# Reading an antibody interface against a Hirschia excinuclease ATPase subunit

The target is an excinuclease ATPase subunit from Hirschia, possibly just one domain of it: MKISFKTLATSISSMCVVMAAAAPVAHAKSDIQLYSIEELLASEDFQTRLGDFKFTFGSEVLGTPLGIANVKHATNGIGKTDKSACQWAMISALLALKEEAQKLDGIAVEAIMSTATSADYVSATHYQCLTGHTNSRVLLKGTIVGLNE

The starting binder is an antibody Fv: VH: DVQLQESGPSLVKPSQTLSLTCSVTGDSSKIPLVSWIRKFPGNRLEYMGYVTKSGNTGYNPSLKSRISITRDTSKNQYYLDLNSVTTEDTATYYCANRQTVYWGQGTLVTVSA VL: DIVLTQSPATLSVTPGNSVSLSCRASQSVEKFLHWYQQKSHESPRLLIKFANESASGIPSRFSGSGSGTDFTLSINSVETEDFGMYFCQQTAQQLYTFGGGTKLEIK

Here is the predicted structure of the unmutated complex.
Amino acid sequence: MKISFKTLATSISSMCVVMAAAAPVAHAKSDIQLYSIEELLASEDFQTRLGDFKFTFGSEVLGTPLGIANVKHATNGIGKTDKSACQWAMISALLALKEEAQKLDGIAVEAIMSTATSADYVSATHYQCLTGHTNSRVLLKGTIVGLNE
Amino acid sequence: DVQLQESGPSLVKPSQTLSLTCSVTGDSSKIPLVSWIRKFPGNRLEYMGYVTKSGNTGYNPSLKSRISITRDTSKNQYYLDLNSVTTEDTATYYCANRQTVYWGQGTLVTVSA
Amino acid sequence: DIVLTQSPATLSVTPGNSVSLSCRASQSVEKFLHWYQQKSHESPRLLIKFANESASGIPSRFSGSGSGTDFTLSINSVETEDFGMYFCQQTAQQLYTFGGGTKLEIK
């Protein structure tokens, strides 16, 4: 039964139908989406789970640097909008950054940026999320900071 | 200012446990994390591990089964235990703050029969 | 594990001349690379922090450069008090690591 679909990338105007048995979506493509950090920080989930910990985004480090943390989190996207899945993945990734900071008695994570592609995405207003058929992924890097020594 | 000072035995026999103390005096609020570092006779430095005021630790994988780093915050003291030592553990042992700006003077520990 | 490779292992220099010491990291440490001097029977002394920031009280003849994986400590017009060991250290990730050192000696 599978037509080698691709999917509907080629729109109606320039259609190439590839008929292959279930070219399985095992190689599902991931799209890069940008979502608002401000909206994420205002969400109830963020406020409830992380509102007591400081995160800053961009490239500026103001606290005493203790080290760099890299985290990755994926969320099941089935039954969710891409945005909802990405917000959950982002909150989970921020929780992971907080946990790394707490191992060093860090008080914040600063200079948080997205590392989903080979070029780091630096933004104070948006984060990257890789959206695919079954999951959404957020990859972050940040600088753990502590009190001055 | 802050001072760190190592203390403990200068001679330990193979197979025994090496136990050292780092005492912190002065403004201990500047020492949220203590590191243990050693210098071998060939001038190679090795970061052994750390402990935070809250008790979190991290250890060099090469030492993981033999090392324990602990603290007593009421005494401003930090402790290194290294089990099952061999002559290869002969080194000068230092404690330092997280940023390695403040170092103790170092204590030479010789492991020999 | 981030490995730091320092070169050369030994550097002989006549006082008054300038030298450069190299430190190469096995993976990027960004600017989290620091330089120390250690003279015989002394504790290490911080010279340069975060690749290029001079530590307090360090003579201006010491300077650092680099980011990512390749770093250089420069000593302009070496003085007799500068002879000793020099180490680089990364603090980008625990566990922190040191380079193998460069011995600076009189020619």
């Amino acid at each position: 039964m599978k037509i080698s679909f691709k999917t509907l990338a080629t729109s109606i105007s320039s259609m190439c139908v590839v008929m292959a048995a279930a070219a399985p979506v095992a190689h599902a493509k991931s799209d890069i989406q940008l979502y608002s950090i401000e909206e994420l920080l205002a969400s109830e989930d963020f406020q409830t789970r992380l509102g007591d910990f400081k995160f800053t985004f961009g490239s500026e480090v103001l606290g005493t640097p203790l080290g760099i943390a890299n985290v990755k989190h994926a969320t099941n996207g089935i039954g969710k909008t891409d945005k909802s899945a990405c917000q959950w993945a982002m909150i989970s990734a921020l929780l992971a950054l907080k946990e790394e900071a707490q191992k060093l008695d860090g008080i914040a994570v600063e200079a948080i940026m997205s590392t989903a592609t080979s070029a780091d995405y630096v933004s104070a207003t948006h984060y990257q999320c890789l959206t695919g058929h079954t999951n959404s992924r957020v990859l972050l890097k940040g600088t753990i900071v502590g009190l001055n020594e | 200012d802050v001072q760190l000072q190592e203390s403990g035995p200068s001679l330990v026999k193979p197979s025994q446990t090496l136990s050292l103390t780092c005492s912190v005096t002065g403004d201990s609020s500047k020492i949220p994390l203590v590191s243990w570092i050693r210098k071998f006779p060939g001038n190679r430095l090795e970061y052994m591990g750390y402990v935070t005021k809250s008790g979190n630790t991290g250890y060099n994988p090469s030492l993981k089964s033999r090392i324990s780093i602990t603290r007593d915050t009421s005494k401003n003291q930090y402790y290194l235990d290294l089990n099952s030592v061999t002559t290869e553990d002969t080194a000068t042992y230092y404690c330092a703050n997280r940023q390695t700006v403040y170092w103790g003077q170092g204590t030479l520990v010789t492991v020999s029969a | 594990d981030i490995v730091l490779t320092q070169s050369p292992a030994t550097l002989s220099v006549t006082p008054g001349n300038s030298v450069s010491l190299s430190c190469r990291a096995s993976q990027s440490v960004e600017k989290f690379l620091h330089w120390y001097q250690q003279k015989s029977h002394e504790s290490p002394r911080l010279l340069i922090k975060f690749a290029n920031e001079s530590a307090s009280g360090i003579p201006s003849r010491f300077s650092g450069s680099g980011s990512g994986t390749d770093f250089t400590l420069s000593i302009n017009s070496v003085e007799t008090e500068d002879f000793g060991m020099y180490f680089c250290q990364q603090t980008a990730q625990q566990l922190y690591t040191f380079g193998g050192g460069t011995k600076l000696e009189i020619k």

The site spans a target strand from T64 to I68, nearby K141, a helix ending in Q102, K103 and L104, the loop residue D105, and the tail from L147 to E149. Binder residues carry VH or VL, numbered sequentially along each chain, and all others are the target's. All structures and binding outcomes here are computational predictions, not measured results.

## CDR-H2 and the VL loops

The starting design is the current lead. VH Y50 rests against L104, while VL E30 lies on I68 and forms a salt bridge with K141. Does VH Y50A + VL E30L improve, impair or maintain binding?

It likely impairs it severely, and no reliable pose emerges. Losing the aromatic ring or the charge pair could each be responsible.

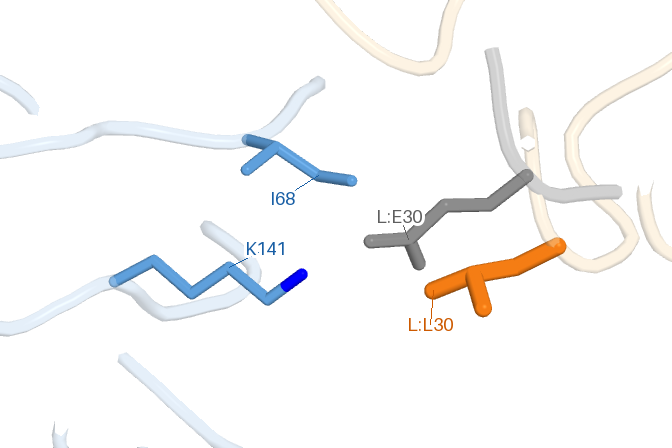
VL E30L beside target I68 and K141, with the old side chain gray, the new one orange and target residues blue. Throughout, dashed lines are the polar contacts of just the one model drawn; some don't hold up in repeat predictions, and the text doesn't count them.

VH P32 leans on E149. Returning also to the tyrosine on L104, does VH P32A + VH Y50V gain or lose affinity?

It is predicted to lose a great deal. The alanine still meets E149, though VH K30 no longer does, and the valine finds no lasting contact. Valine is probably too short to reach L104.

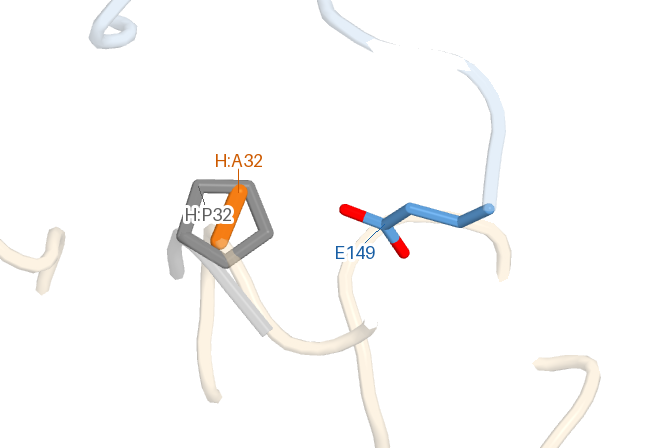
VH P32A near target E149, with the old binder laid onto the new pose.

VH N56 hydrogen-bonds to the Q102 backbone and lies against K103, while VL A92 bonds backbone to backbone with I68. True or false: would VH N56G + VL A92V favor binding?

False; it is predicted to disfavor binding strongly. The valine keeps the backbone bond and adds packing on I68, but the glycine holds nothing steadily, and VH Q99 loses its bond to P65. Giving up the asparagine's hold on the helix seems the likelier cost.

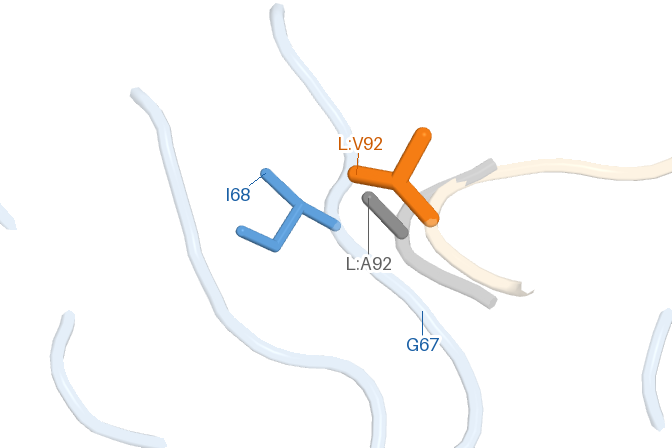
VL A92V beside target G67 and I68.

VH T52 packs against L104 and D105 and hydrogen-bonds to D105. VL Y96 bonds to the L66 backbone. What would you estimate for VH T52S + VL Y96R?

Binding is likely much impaired, with no dependable pose. Serine keeps the hydroxyl but drops a methyl, and arginine brings charge toward the hydrophobic L66. Either might hurt.

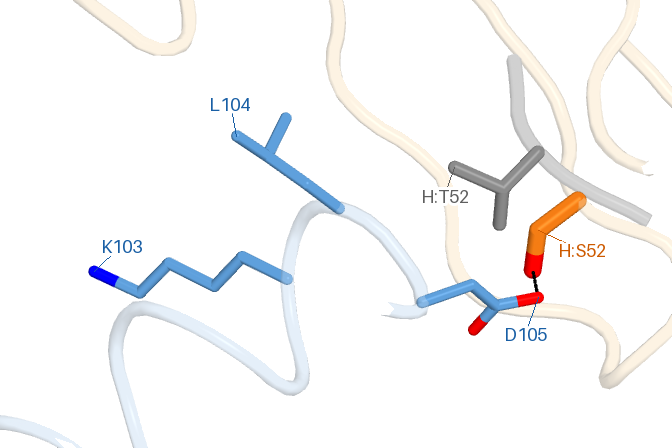
VH T52S with target K103, L104 and D105.

## The strand and the tail

VH Q99 hydrogen-bonds to the P65 backbone, and VL T91 grazes L66 and G67. Does affinity rise or fall with VH Q99W + VL T91K?

Predicted affinity falls sharply, and the model cannot place the binder with confidence. Both replacements are larger, so crowding along the strand is possible, as is a cost for burying lysine.

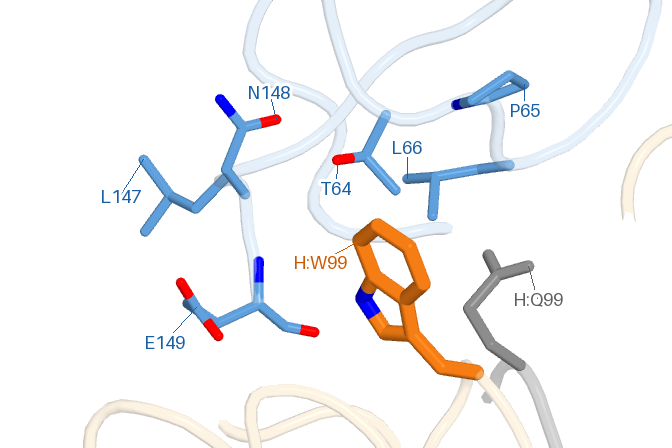
VH Q99W among target T64, P65, L66 and L147 to E149.

VH S54 holds D105 through both backbone and side chain, and VL F32 covers P65, G67 and I68. Is it true that VH S54N + VL F32R would favor binding?

No, it is expected to disfavor binding heavily, again without a settled pose. Arginine seems ill suited to that nonpolar patch, though asparagine could also upset the bonds to D105.

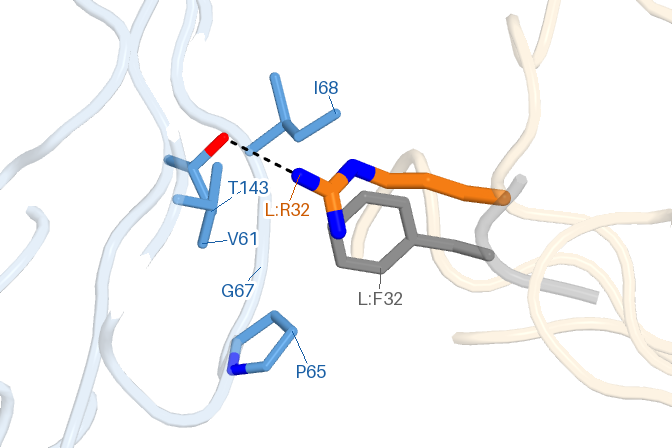
VL F32R near target V61, P65, G67, I68 and T143.

This round revisits VL T91, which brushes the strand, and VL Y96, which bonds to its backbone. Is VL T91P + VL Y96F better, worse or the same?

It is likely far worse, and yields no trustworthy pose. Phenylalanine removes the hydroxyl, and proline may distort CDR-L3, but their effects cannot be separated.

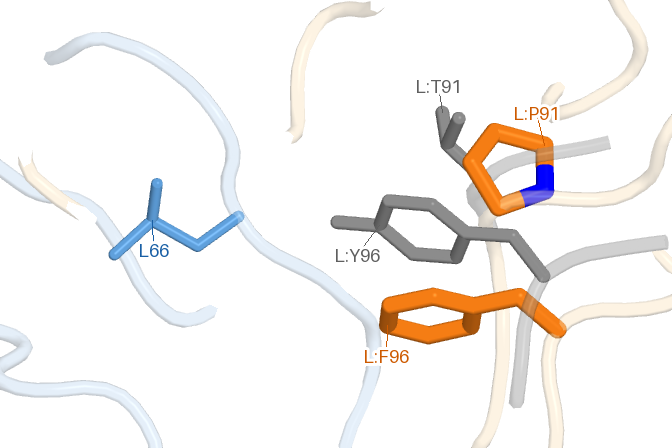
VL T91P + VL Y96F near target L66.

VH K30 touches E149. VH R98 lies against L66 and E149, bonds to the L104 backbone, and holds E149 by a salt bridge and a backbone hydrogen bond. Does VH K30E + VH R98D gain or lose affinity?

It loses predicted affinity. The glutamate makes no stable contact, and the aspartate, still on L66, puts negative charge beside E149. VH P32 and VH N97 also let go of E149, which suggests repulsion from the acidic tail.

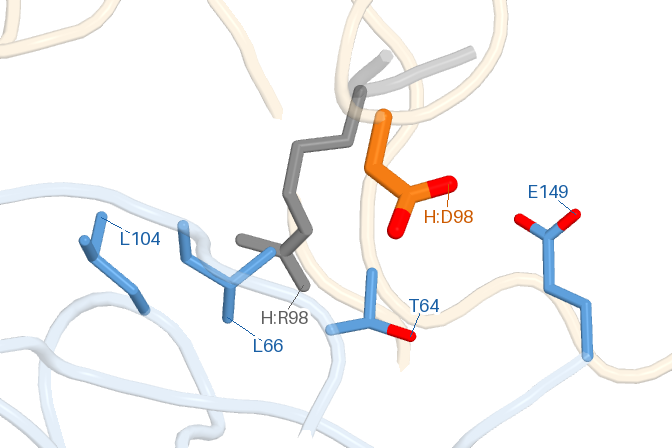
VH R98D with target T64, L66, L104 and E149.

Take that same arginine, spanning L66, L104 and E149, and the tyrosine bonded to L66. True or false: would VH R98Y + VL Y96F favor binding?

False; the prediction is weaker binding. The new tyrosine packs on L66 and bonds to its backbone, while the phenylalanine only skims it. The salt bridge disappears, along with neighboring contacts to E149 and P65. A neutral ring apparently cannot replace arginine's charge here.

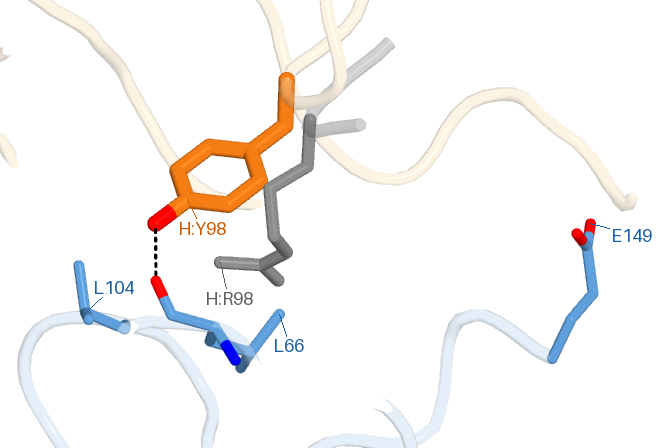
VH R98Y with target L66, L104 and E149.

## The CDR1 and CDR2 loops

VH P32 sits against E149, and VL F32 against P65, G67 and I68. Will VH P32R + VL F32L improve, impair or maintain binding?

It likely improves it, and this design becomes the current lead. The arginine reaches L147, and the leucine covers the same patch as the ring did. VH Y50 gains a bond to the K103 backbone and VL Q94 meets L104, while VH K30 and VH N97 release E149 and VH Q99 loses its P65 bond. Positive charge near the tail may help, as may a smaller hydrophobe on the strand.

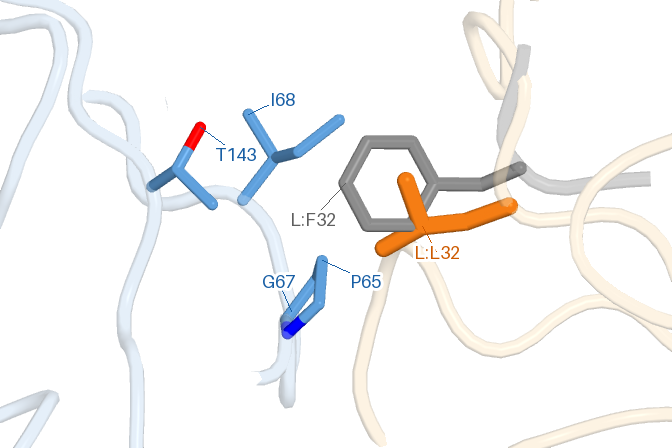
VL F32L over target P65, G67, I68 and T143.

In the new lead, VH T52 still packs on L104 and D105 and bonds to D105, while VL Q94 touches L104. Is affinity gained or lost with VH T52W + VL Q94T?

Much of it is predicted to be lost. Both replacements keep their packing, but tryptophan makes no bond to D105. VH Y50 loses K103 and L104, and VH S54 loses its backbone bond, so the bulky ring probably displaces its neighbors.

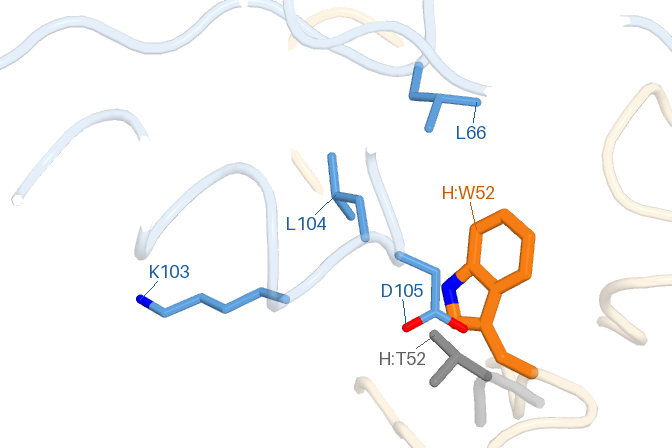
VH T52W with target L66, K103, L104 and D105.

VH Y50 now engages both K103 and L104, and VL F50 rests on P65. Would VH Y50D + VL F50I favor binding?

It is expected to disfavor binding strongly, and no convincing pose is found. Every replacement of VH Y50 has fared badly, always alongside another edit, which suggests without proving that its ring matters.

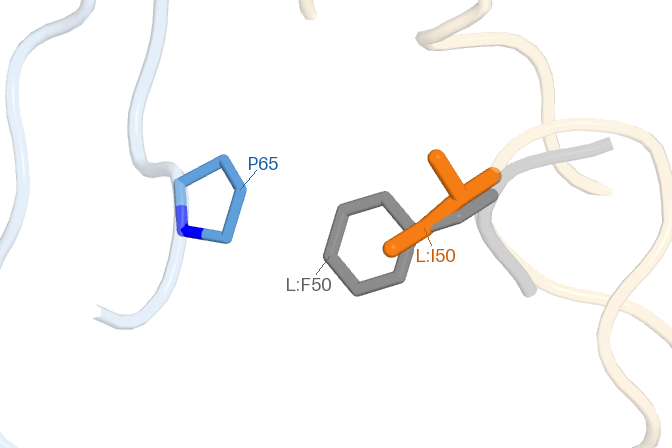
VL F50I near target P65, with the variant laid onto the earlier design's pose.

VH Y102 has no lasting target contact, and VL V29 only grazes I68. What is your estimate for VH Y102L + VL V29G?

It likely impairs binding. The contacts are essentially unchanged and do not explain why. Glycine might loosen CDR-L1 by removing internal support.

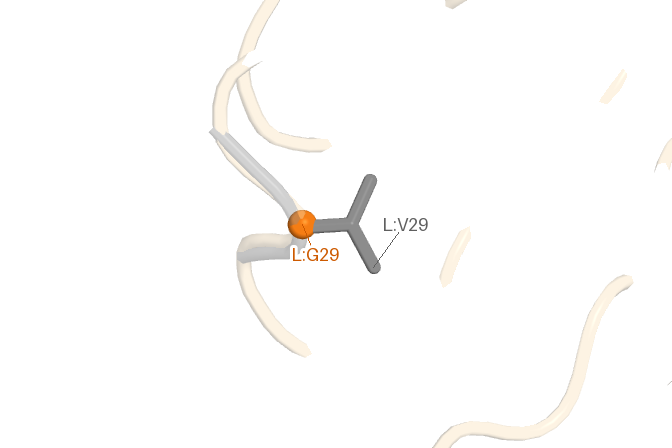
VL V29G, with no target residue close enough to be drawn.

## The heavy-chain loops and CDR-L3

In the current lead, VH Q99 just brushes T64 and E149, and VL Y96 bonds to the L66 backbone. Does VH Q99F + VL Y96N gain or lose affinity?

It gains predicted affinity and becomes the current lead. The phenylalanine packs against T64 and L66, while the asparagine makes no steady contact and VL Q94 leaves L104. VH R98 shifts to bond with the L66 backbone and pack on L104. The added nonpolar contact plausibly helps, and the earlier tryptophan may have been too large or hampered by its partner edit. The tyrosine's bond is evidently dispensable in this setting.

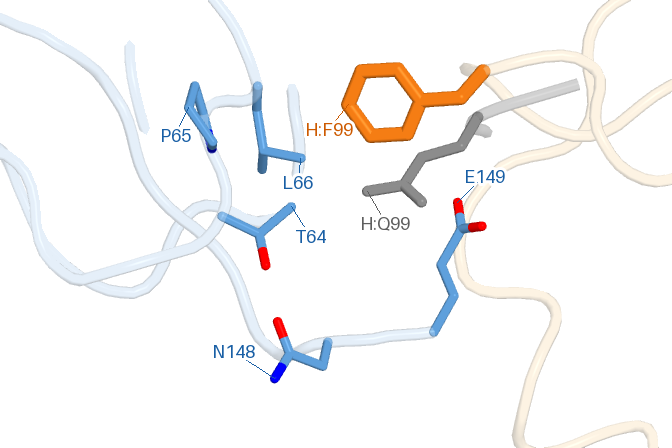
VH Q99F among target T64, P65, L66, N148 and E149.

VH K53 hardly touches D105, and VH T100 has no stable contact. True or false: would VH K53S + VH T100G favor binding?

True, by prediction, and this becomes the current lead. The serine's backbone bonds to D105, while the glycine stays out of contact. VH R32 adds packing on E149, and VH R98 returns to packing on L66 and bonding to the L104 backbone. Smaller residues may let both loops settle, though neither edit is tested alone.

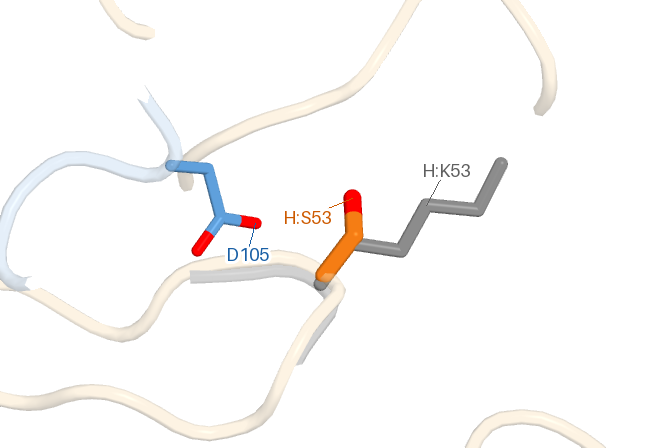
VH K53S beside target D105.

## The whole interface

The best design overall carries VH P32R + VH K53S + VH Q99F + VH T100G + VL F32L + VL Y96N. It has a confidently modelled interface and is predicted to bind far better than the start: VH: DVQLQESGPSLVKPSQTLSLTCSVTGDSSKIRLVSWIRKFPGNRLEYMGYVTSSGNTGYNPSLKSRISITRDTSKNQYYLDLNSVTTEDTATYYCANRFGVYWGQGTLVTVSA VL: DIVLTQSPATLSVTPGNSVSLSCRASQSVEKLLHWYQQKSHESPRLLIKFANESASGIPSRFSGSGSGTDFTLSINSVETEDFGMYFCQQTAQQLNTFGGGTKLEIK

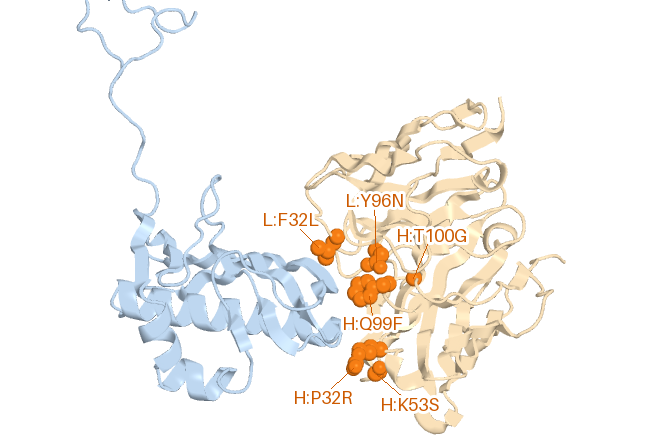
The final complex, with the target pale blue, the binder pale orange and side chains that differ from the start as orange spheres.

What does this target want? Along the strand, the predictions favor nonpolar cover: VH F99 on T64 and L66, VL L32 on P65, G67 and I68, and VL F50 on P65. VL A92 pairs with the I68 backbone, and acidic VL E30 meets K141.

At the helix end, they favor aromatic VH Y50 on K103 and L104, with small polar residues at VH 52, 53 and 54 and VH N56 supplying hydrogen bonds to D105. At the tail, they favor arginines, with VH R98 salt-bridged to E149 and VH R32 against L147 and E149.

Since all edits came in pairs, the cautions are inferences. The predictions argue against acid near E149, positive charge on the nonpolar strand, bulk at VH 52, and stripping side chains from VH Y50 or VH N56.